# Mutating a minibinder against ribosome-binding factor A

The target was bacterial ribosome-binding factor A.

Target sequence: MRGHKHERIESRLVKEISYLILRSIKDPRIQGVHVVSVKLSPDHHLARVYYSTLNESSDVADVQRGLDSAKGFMRSEIRKTLPLKVIPEIAFFFDPSIREGDRILGILRELDKEKQKPPQP

Starting minibinder: GFFDDILDFLAILRGTFSPEETRKKAHQMRREALREAIKIMKENPGADPKRKREIHEAATMANLAVLDVLDEADDAEDQ

The predicted pose of the binder on its target:
């Protein structure tokens, strides 16, 4: 029960924050920000929001500053739209893992060469 | 295109797989949708701001649709 409720709040936060970034925040520094995941602290007081940028030329430091400047607005909107007992503080973290996915796939293919291919279902 | 294909596959997921398998496939689809959006942006460096916004919106809406499927899978297990 706790895990599903916790994950549901995280999912709702991804949806609301993504919507706010797309539709409600006009700061040009955060154009193309995509929310990858939200990790909510066990006490629900902090939401760690992991993001990527669709445009590889974006200055991540500048994007980060834009997101940080929008924290208060986002928290206020979340209070209005989500029925949360505790409204978390928001912290944004850049997630490079999607841009490095091709590198990860290459590592996995090398590991496959070293091991027999797993049985197919 | 690719994002429309995601939406079609989500409809199939809702009717075909167990909640656990649905969650696994949905998480994979979120990653692939983001990767495809990055690829499209990279392949269209001269796209005007409206086109870039359309790509961002399509990727966002696909991600939100996948999250709806995850919530539905969680609801089914809570029953």
């Amino acid at each position: 029960m706790r895990g599903h409720k916790h994950e549901r709040i995280e999912s709702r936060l991804v949806k609301e924050i993504s919507y706010l970034i797309l539709r409600s925040i006009k700061d040009p520094r955060i154009q193309g920000v995509h929310v990858v995941s939200v990790k909510l602290s066990p006490d629900h007081h902090l939401a760690r929001v992991y993001y990527s940028t669709l445009n590889e030329s974006s200055d991540v430091a500048d994007v980060q500053r834009g997101l940080d400047s929008a924290k208060g607005f986002m928290r206020s909107e979340i209070r209005k739209t989500l029925p949360l007992k505790v409204i978390p503080e928001i912290a944004f973290f850049f997630d490079p893992s999607i841009r490095e996915g091709d590198r990860i796939l290459g590592i996995l293919r090398e590991l496959d060469k070293e091991k027999q291919k797993p049985p197919q279902p | 295109g690719f994002f429309d294909d995601i939406l079609d596959f989500l409809a199939i997921l809702r009717g075909t797989f167990s909640p656990e398998e649905t969650r696994k496939k949905a998480h994979q689809m979120r990653r692939e949708a983001l990767r495809e959006a990055i690829k499209i942006m990279k392949e269209n460096p001269g796209a005007d701001p409206k086109r870039k916004r359309e790509i961002h919106e399509a990727a966002t809406m696909a991600n939100l649709a996948v999250l709806d499927v995850l919530d539905e899978a969680d609801d089914a297990e809570d029953q």

All structures and effects described here were predicted by computation, and none was checked by experiment.

## Asparagine 63 to leucine

Changing asparagine 63 to leucine, in the binder's third helix, gave weaker predicted binding than the starting design, which remained the reference. Both side chains rested against the target's His34, so the more hydrophobic leucine gave up a polar amide without finding a new partner. Farther along the helix, binder Asp71 lost its hydrogen bond to target Ser11.

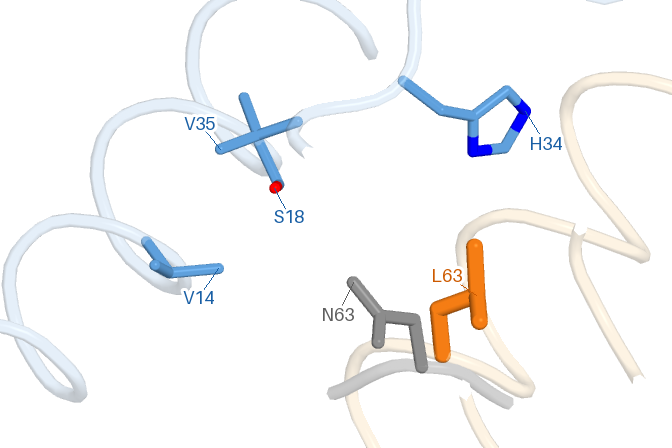
Asparagine 63 (gray) to leucine (orange), with target Val14, Ser18, His34 and Val35 in blue. Dashes in these pictures mark polar contacts in a single prediction; the discussion ignores those that don't recur across predictions.

## Asparagine 63 to glutamate

The mutant with asparagine 63 changed to glutamate was predicted to bind worse. Glu63 stayed against the target's His34 and added a hydrogen bond to it, while binder Asp71 again lost its bond to target Ser11. The new bond may not have repaid the cost of taking a charged group out of water.

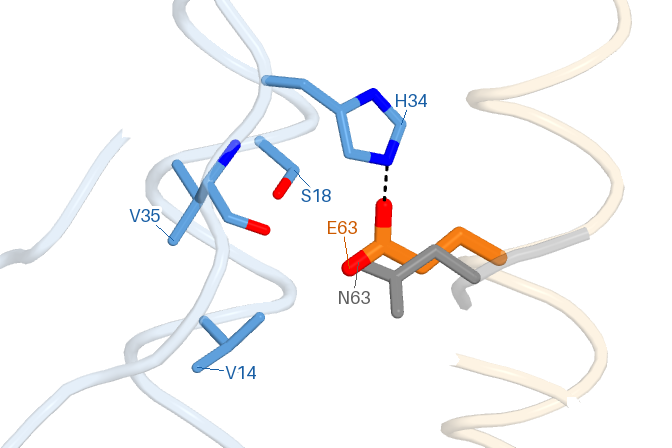
Asparagine 63 to glutamate, beside target His34 and Val35.

## Arginine 30 to phenylalanine and leucine 34 to methionine

With arginine 30 mutated to phenylalanine and leucine 34 to methionine, both in the binder's second helix, the modelled interaction got weaker. Arg30 had donated a hydrogen bond to the backbone of target Val36, whereas Phe30 only brushed that region. Met34 kept leucine's contacts with target His34 and Ile98 and also reached Val36, but binder Asn63 slipped off His34. Neither mutation was tried alone, so their effects could not be separated.

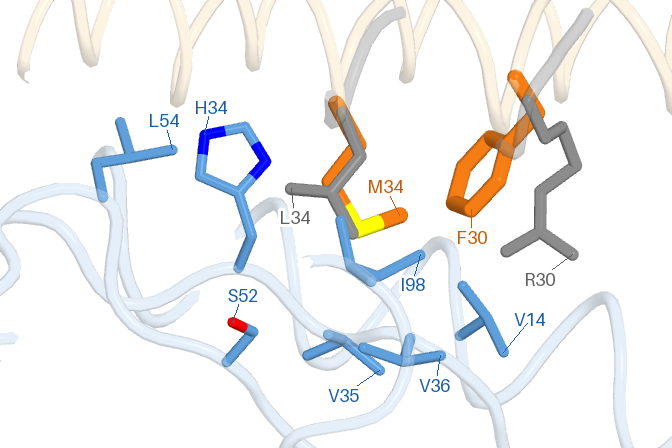
Arginine 30 to phenylalanine and leucine 34 to methionine, near target His34, Val36 and Ile98.

## Isoleucine 38 to phenylalanine

Mutating isoleucine 38 to phenylalanine produced a far poorer predicted binder. From the second helix, Ile38 had nestled against the target's Leu54 and Glu56. The mutant could not be placed reliably on the target, so its contacts were unknown, though a broad, rigid ring may simply have been too bulky here.

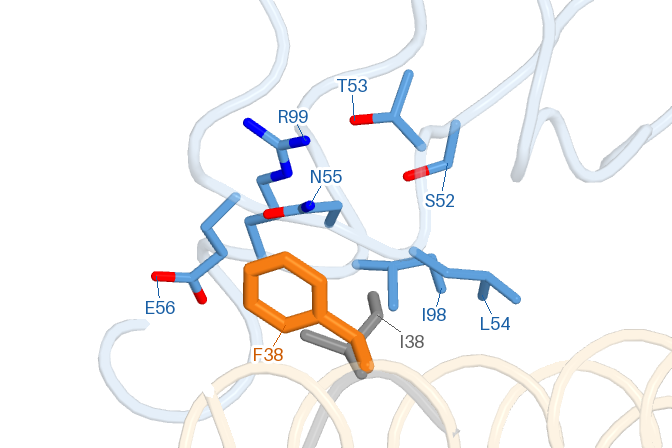
Isoleucine 38 to phenylalanine, overlaid on the reference pose near target Leu54, Glu56 and Ile98.

## Leucine 64 to valine

Changing leucine 64 to valine strengthened predicted binding, and this mutant became the reference. Leu64, in the third helix, had touched the target's Lys15; Val64 touched Tyr19 as well. Binder Met61 also met Tyr19, and binder Asn63 gained a hydrogen bond to the backbone of target Val35. The shorter side chain plausibly let the helix settle more snugly, bringing its neighbors into play.

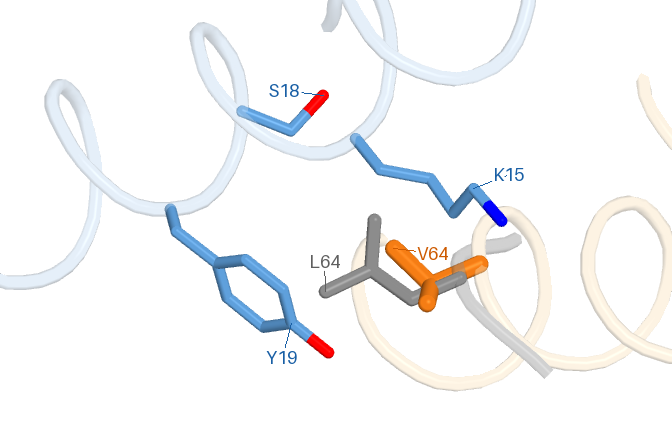
Leucine 64 to valine, with target Lys15, Ser18 and Tyr19.

## Arginine 31 to histidine and arginine 35 to glutamine

A second-helix mutant combining arginine 31 to histidine with arginine 35 to glutamine was predicted to bind worse. Both positions still leaned on the target's Ile98, but neutral Gln35 could not keep arginine's salt bridge to target Asp102. The bridge from binder Asp78 to target Arg8 also disappeared. Lost charge pairing was a possible cause, although neither mutation was isolated.

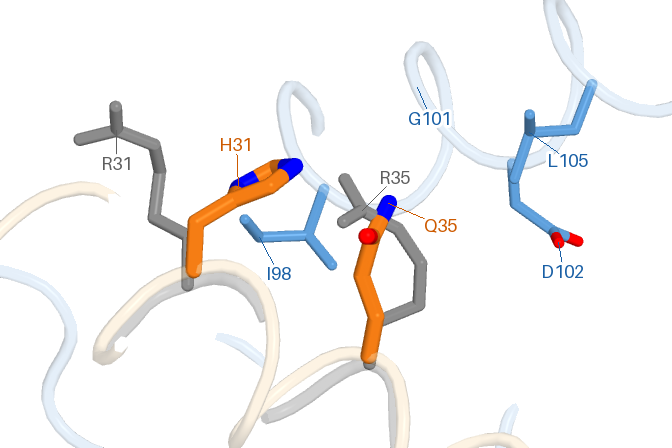
Arginine 31 to histidine and arginine 35 to glutamine, near target Ile98 and Asp102.

## Alanine 37 to lysine

Predicted binding was much weaker after mutating alanine 37 to lysine. In the second helix, alanine's methyl group had sat against the target's Leu54. No dependable pose emerged for the mutant, but a long, charged side chain was probably a poor match for this hydrophobic spot.

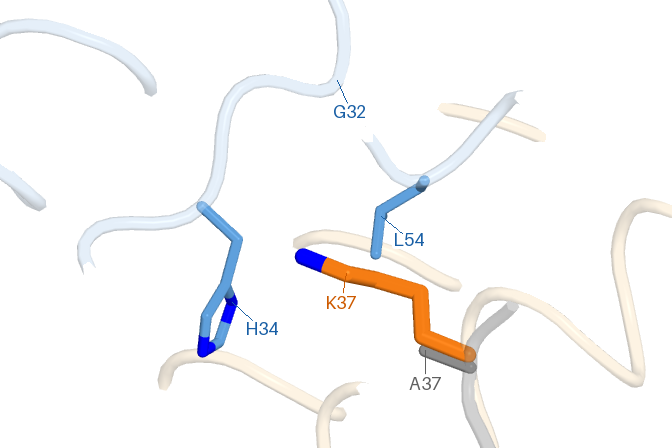
Alanine 37 to lysine, overlaid on the reference pose near target Gly32, His34 and Leu54.

## Lysine 25 to asparagine and leucine 34 to phenylalanine

Together, lysine 25 to asparagine and leucine 34 to phenylalanine made a far poorer predicted binder. Position 25, earlier in the second helix, had no lasting target contact either way. Phe34 kept leucine's contact with target His34 but lost Ile98. Binder Ala37 also left target Leu54, and binder Asn63 lost its bond to the target backbone. This mutant alone could not show which mutation was responsible.

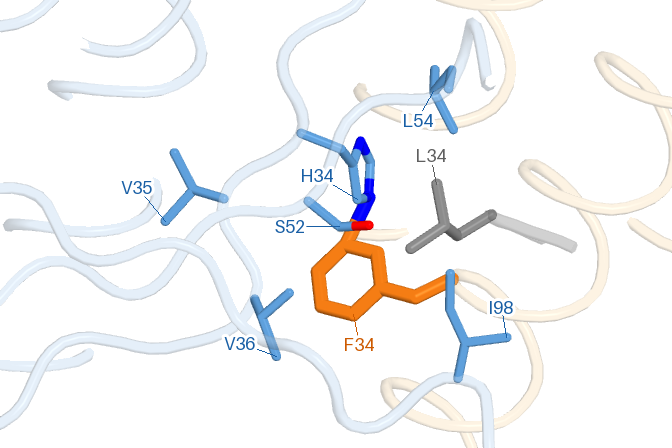
Leucine 34 to phenylalanine in the double mutant, near target His34, Leu54 and Ile98.

## Leucine 34 to phenylalanine

On its own, leucine 34 to phenylalanine was enough to make the modelled interaction far weaker. The ring retained target His34 and Ile98 and added Ser52 and Leu54. Yet binder Ala37 again parted from Leu54, and binder Asn63 from the backbone of target Val35. The larger residue seemed to win its contacts at the expense of the surrounding fit.

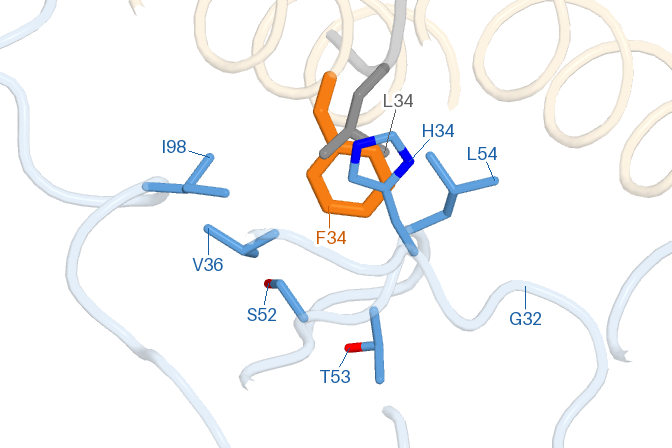
Leucine 34 to phenylalanine, among target His34, Ser52, Leu54 and Ile98.

## Glutamine 28 to leucine and alanine 59 to leucine

The mutant pairing glutamine 28 to leucine with alanine 59 to leucine was predicted to bind better, and both mutations joined Val64 in the reference. Position 28, in the second helix, made no consistent target contact before or after. In the third helix, Ala59 had only grazed target His34, whereas Leu59 packed against His34 and Leu54, although binder Ala37 lost touch with Leu54. Filling spare room there was a plausible explanation, but Leu59 was never tested separately.

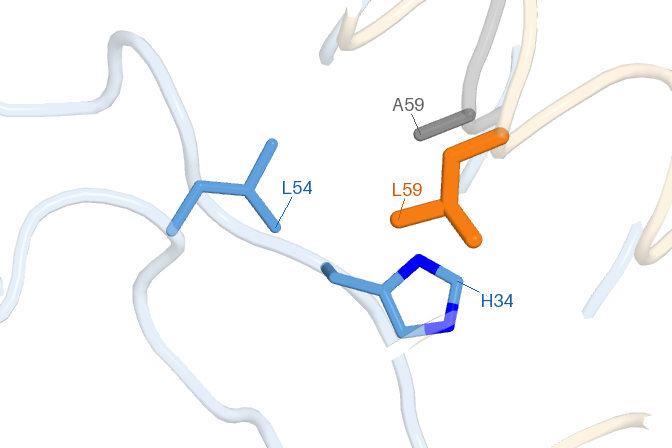
Alanine 59 to leucine, beside target His34 and Leu54.

## Methionine 41 to tryptophan

Changing methionine 41 to tryptophan left predicted binding about the same, so the reference kept methionine. Met41, in the second helix, lay against the target's Leu54, and tryptophan extended that contact to Gly32 and Asn55. There was apparently room for a large ring but little to gain from it.

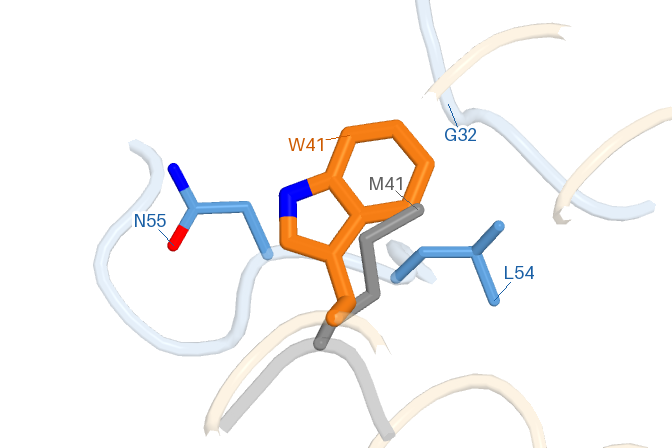
Methionine 41 to tryptophan, with target Gly32, Leu54 and Asn55.

## Aspartate 74 to tyrosine

The modelled interaction hardly changed on mutating aspartate 74 to tyrosine, and the mutation was not kept. Late in the third helix, Tyr74 preserved aspartate's contact with target His4, reached Arg8 and hydrogen-bonded to Glu7. Binder Asp71 and Asp78 meanwhile lost their hydrogen bonds to target Ser11 and His4, respectively, so gains and losses may have cancelled.

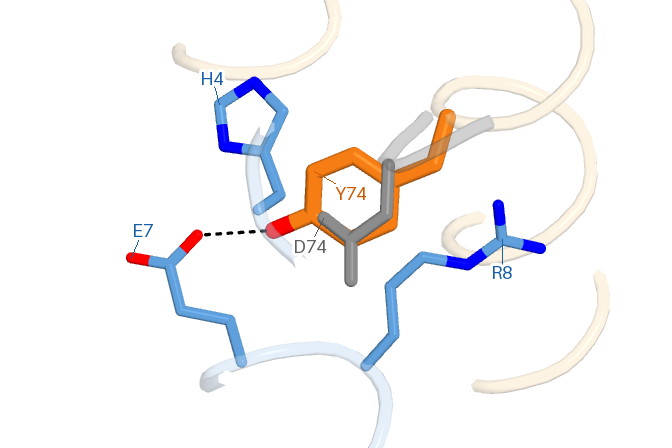
Aspartate 74 to tyrosine near target His4, Glu7 and Arg8, with the reference overlaid on the mutant's pose.

## Aspartate 75 to glutamate

With aspartate 75 changed to glutamate, the mutant was predicted to bind about as well as the reference, which stayed in place. Asp75, near the end of the third helix, had formed a salt bridge with target Arg8, while the longer Glu75 made only glancing contact. That particular bridge therefore seemed to contribute little.

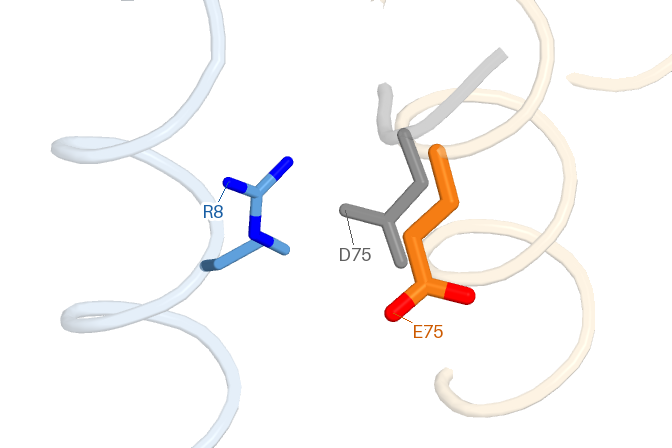
Aspartate 75 to glutamate, beside target Arg8.

## Asparagine 63 to histidine

Mutating asparagine 63 to histidine yielded a better predicted binder, which became the reference. Where Asn63 had rested on the target's His34, His63 packed against both His34 and Val36 and hydrogen-bonded to His34 and the backbone of Val35. The gain came even though binder Arg30 lost its bond to target Val36. Histidine may have suited this site by combining a flat packing surface with polar atoms, which leucine lacks, while usually carrying no charge, unlike glutamate.

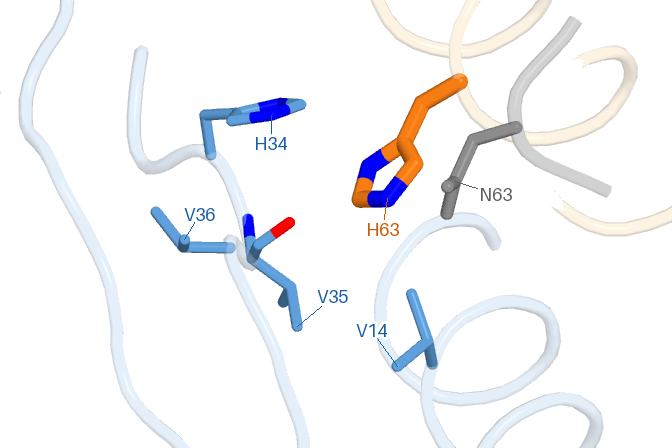
Asparagine 63 to histidine, with target Val14, His34, Val35 and Val36.

## Phenylalanine 9 to arginine and isoleucine 38 to lysine

Combining phenylalanine 9 to arginine with isoleucine 38 to lysine made little difference to predicted binding, and neither was carried forward. Position 9, in the first helix, had no persistent target contact with either residue. Ile38 had touched target Leu54, Glu56 and Ile98; Lys38 kept only Leu54 but added a hydrogen bond to target Ser52.

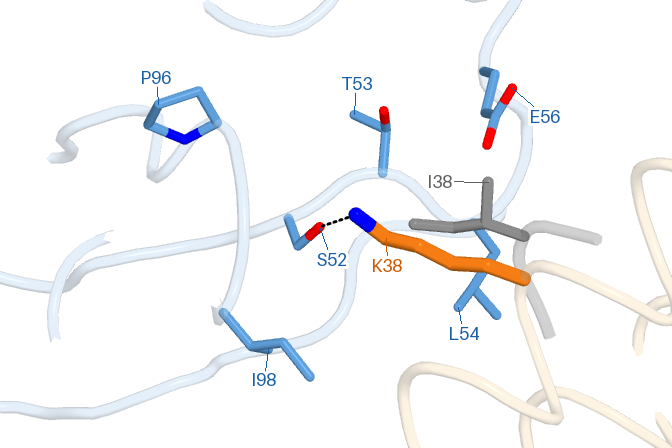
Isoleucine 38 to lysine in the double mutant, near target Ser52, Leu54, Glu56 and Ile98.

## Methionine 41 to tryptophan and methionine 61 to glutamate

The modelled interaction became far weaker when methionine 41 to tryptophan was paired with methionine 61 to glutamate. Trp41 kept target Leu54 and added Asn55, but Glu61, in the third helix, lost methionine's hold on target Tyr19. The whole binder shifted, pulling its Ile38 off target Leu54 and Glu56 and its His56 off target Leu22. Since Trp41 alone had been neutral in an earlier reference, the likelier cause was the charge replacing a hydrophobic contact at position 61.

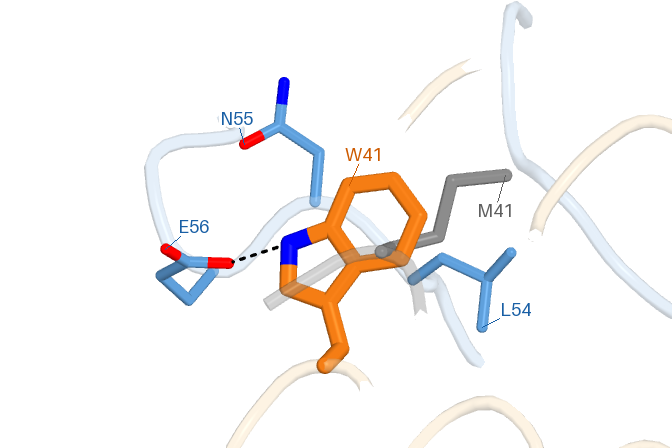
Methionine 41 to tryptophan in the double mutant, near target Leu54, Asn55 and Glu56.

## Leucine 34 to tyrosine and valine 64 to isoleucine

A mutant carrying leucine 34 to tyrosine and valine 64 to isoleucine was predicted to bind much worse. Tyr34 stayed on target His34, traded Ile98 for Arg99 and hydrogen-bonded to Ser52, while Ile64 kept valine's partners. Binder His63 lost its hydrogen bond to target His34 and its packing against Val36. The resemblance to Phe34 suggested crowding by the ring, though Ile64 could have contributed.

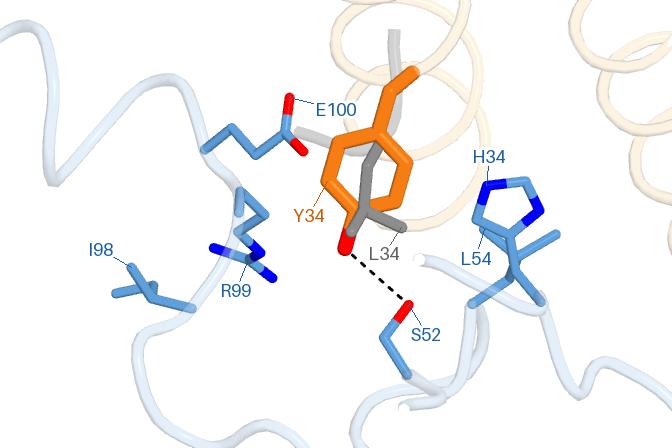
Leucine 34 to tyrosine in the double mutant, near target His34, Ser52, Ile98 and Arg99.

## Isoleucine 38 to lysine

By itself, isoleucine 38 to lysine left predicted binding essentially unchanged, and the reference retained isoleucine. Lys38 again held on to target Leu54 and exchanged contacts with Glu56 and Ile98 for a hydrogen bond to Ser52. Its flexible chain could apparently fit where phenylalanine had not, with the polar tip making up for lost packing.

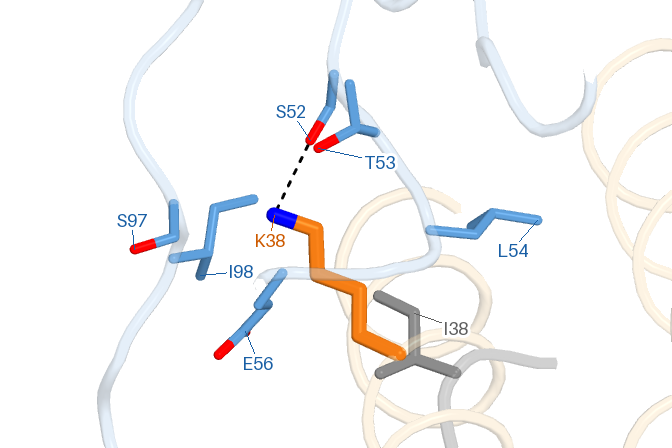
Isoleucine 38 to lysine, with target Ser52, Leu54, Glu56 and Ile98.

## The final design and what the target wants

The best design carried glutamine 28 to leucine, alanine 59 to leucine, asparagine 63 to histidine and leucine 64 to valine. It was predicted to bind far better than the starting design, with a confidently modelled interface.

Final sequence: GFFDDILDFLAILRGTFSPEETRKKAHLMRREALREAIKIMKENPGADPKRKREIHEALTMAHVAVLDVLDEADDAEDQ

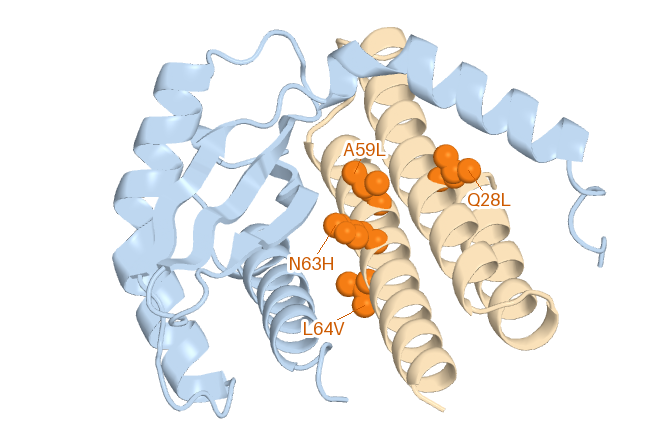
The final complex, with the target in pale blue, the binder in pale orange and the mutated side chains as orange spheres.

The predictions favored close, carefully sized packing around the target's His34, Leu54 and Ile98. On the binder, that meant leucine at 34, probably leucine at 59, a small residue at 37, and isoleucine or lysine at 38. Position 63 did best with histidine, which could both pack and hydrogen-bond along the target strand from His34 to Val36.

Against the target helix bearing Lys15, Tyr19 and Leu22, the models favored a compact valine at binder position 64 and, it seemed, a hydrophobic residue at 61. Binder His56, Thr60 and Leu67 also packed along this helix, and Asp68 paired with target Lys15, but these were never varied. Binder positions 41, 74 and 75 tolerated the single mutations tried without benefiting.

The predictions argued against aromatic rings at binder positions 34 and 38, lysine at 37, leucine or glutamate at 63, and probably glutamate at 61. They also disfavored replacing Arg31 and Arg35 together with histidine and glutamine. Extra contacts appeared worthwhile only when a side chain also suited the fit of its neighbors.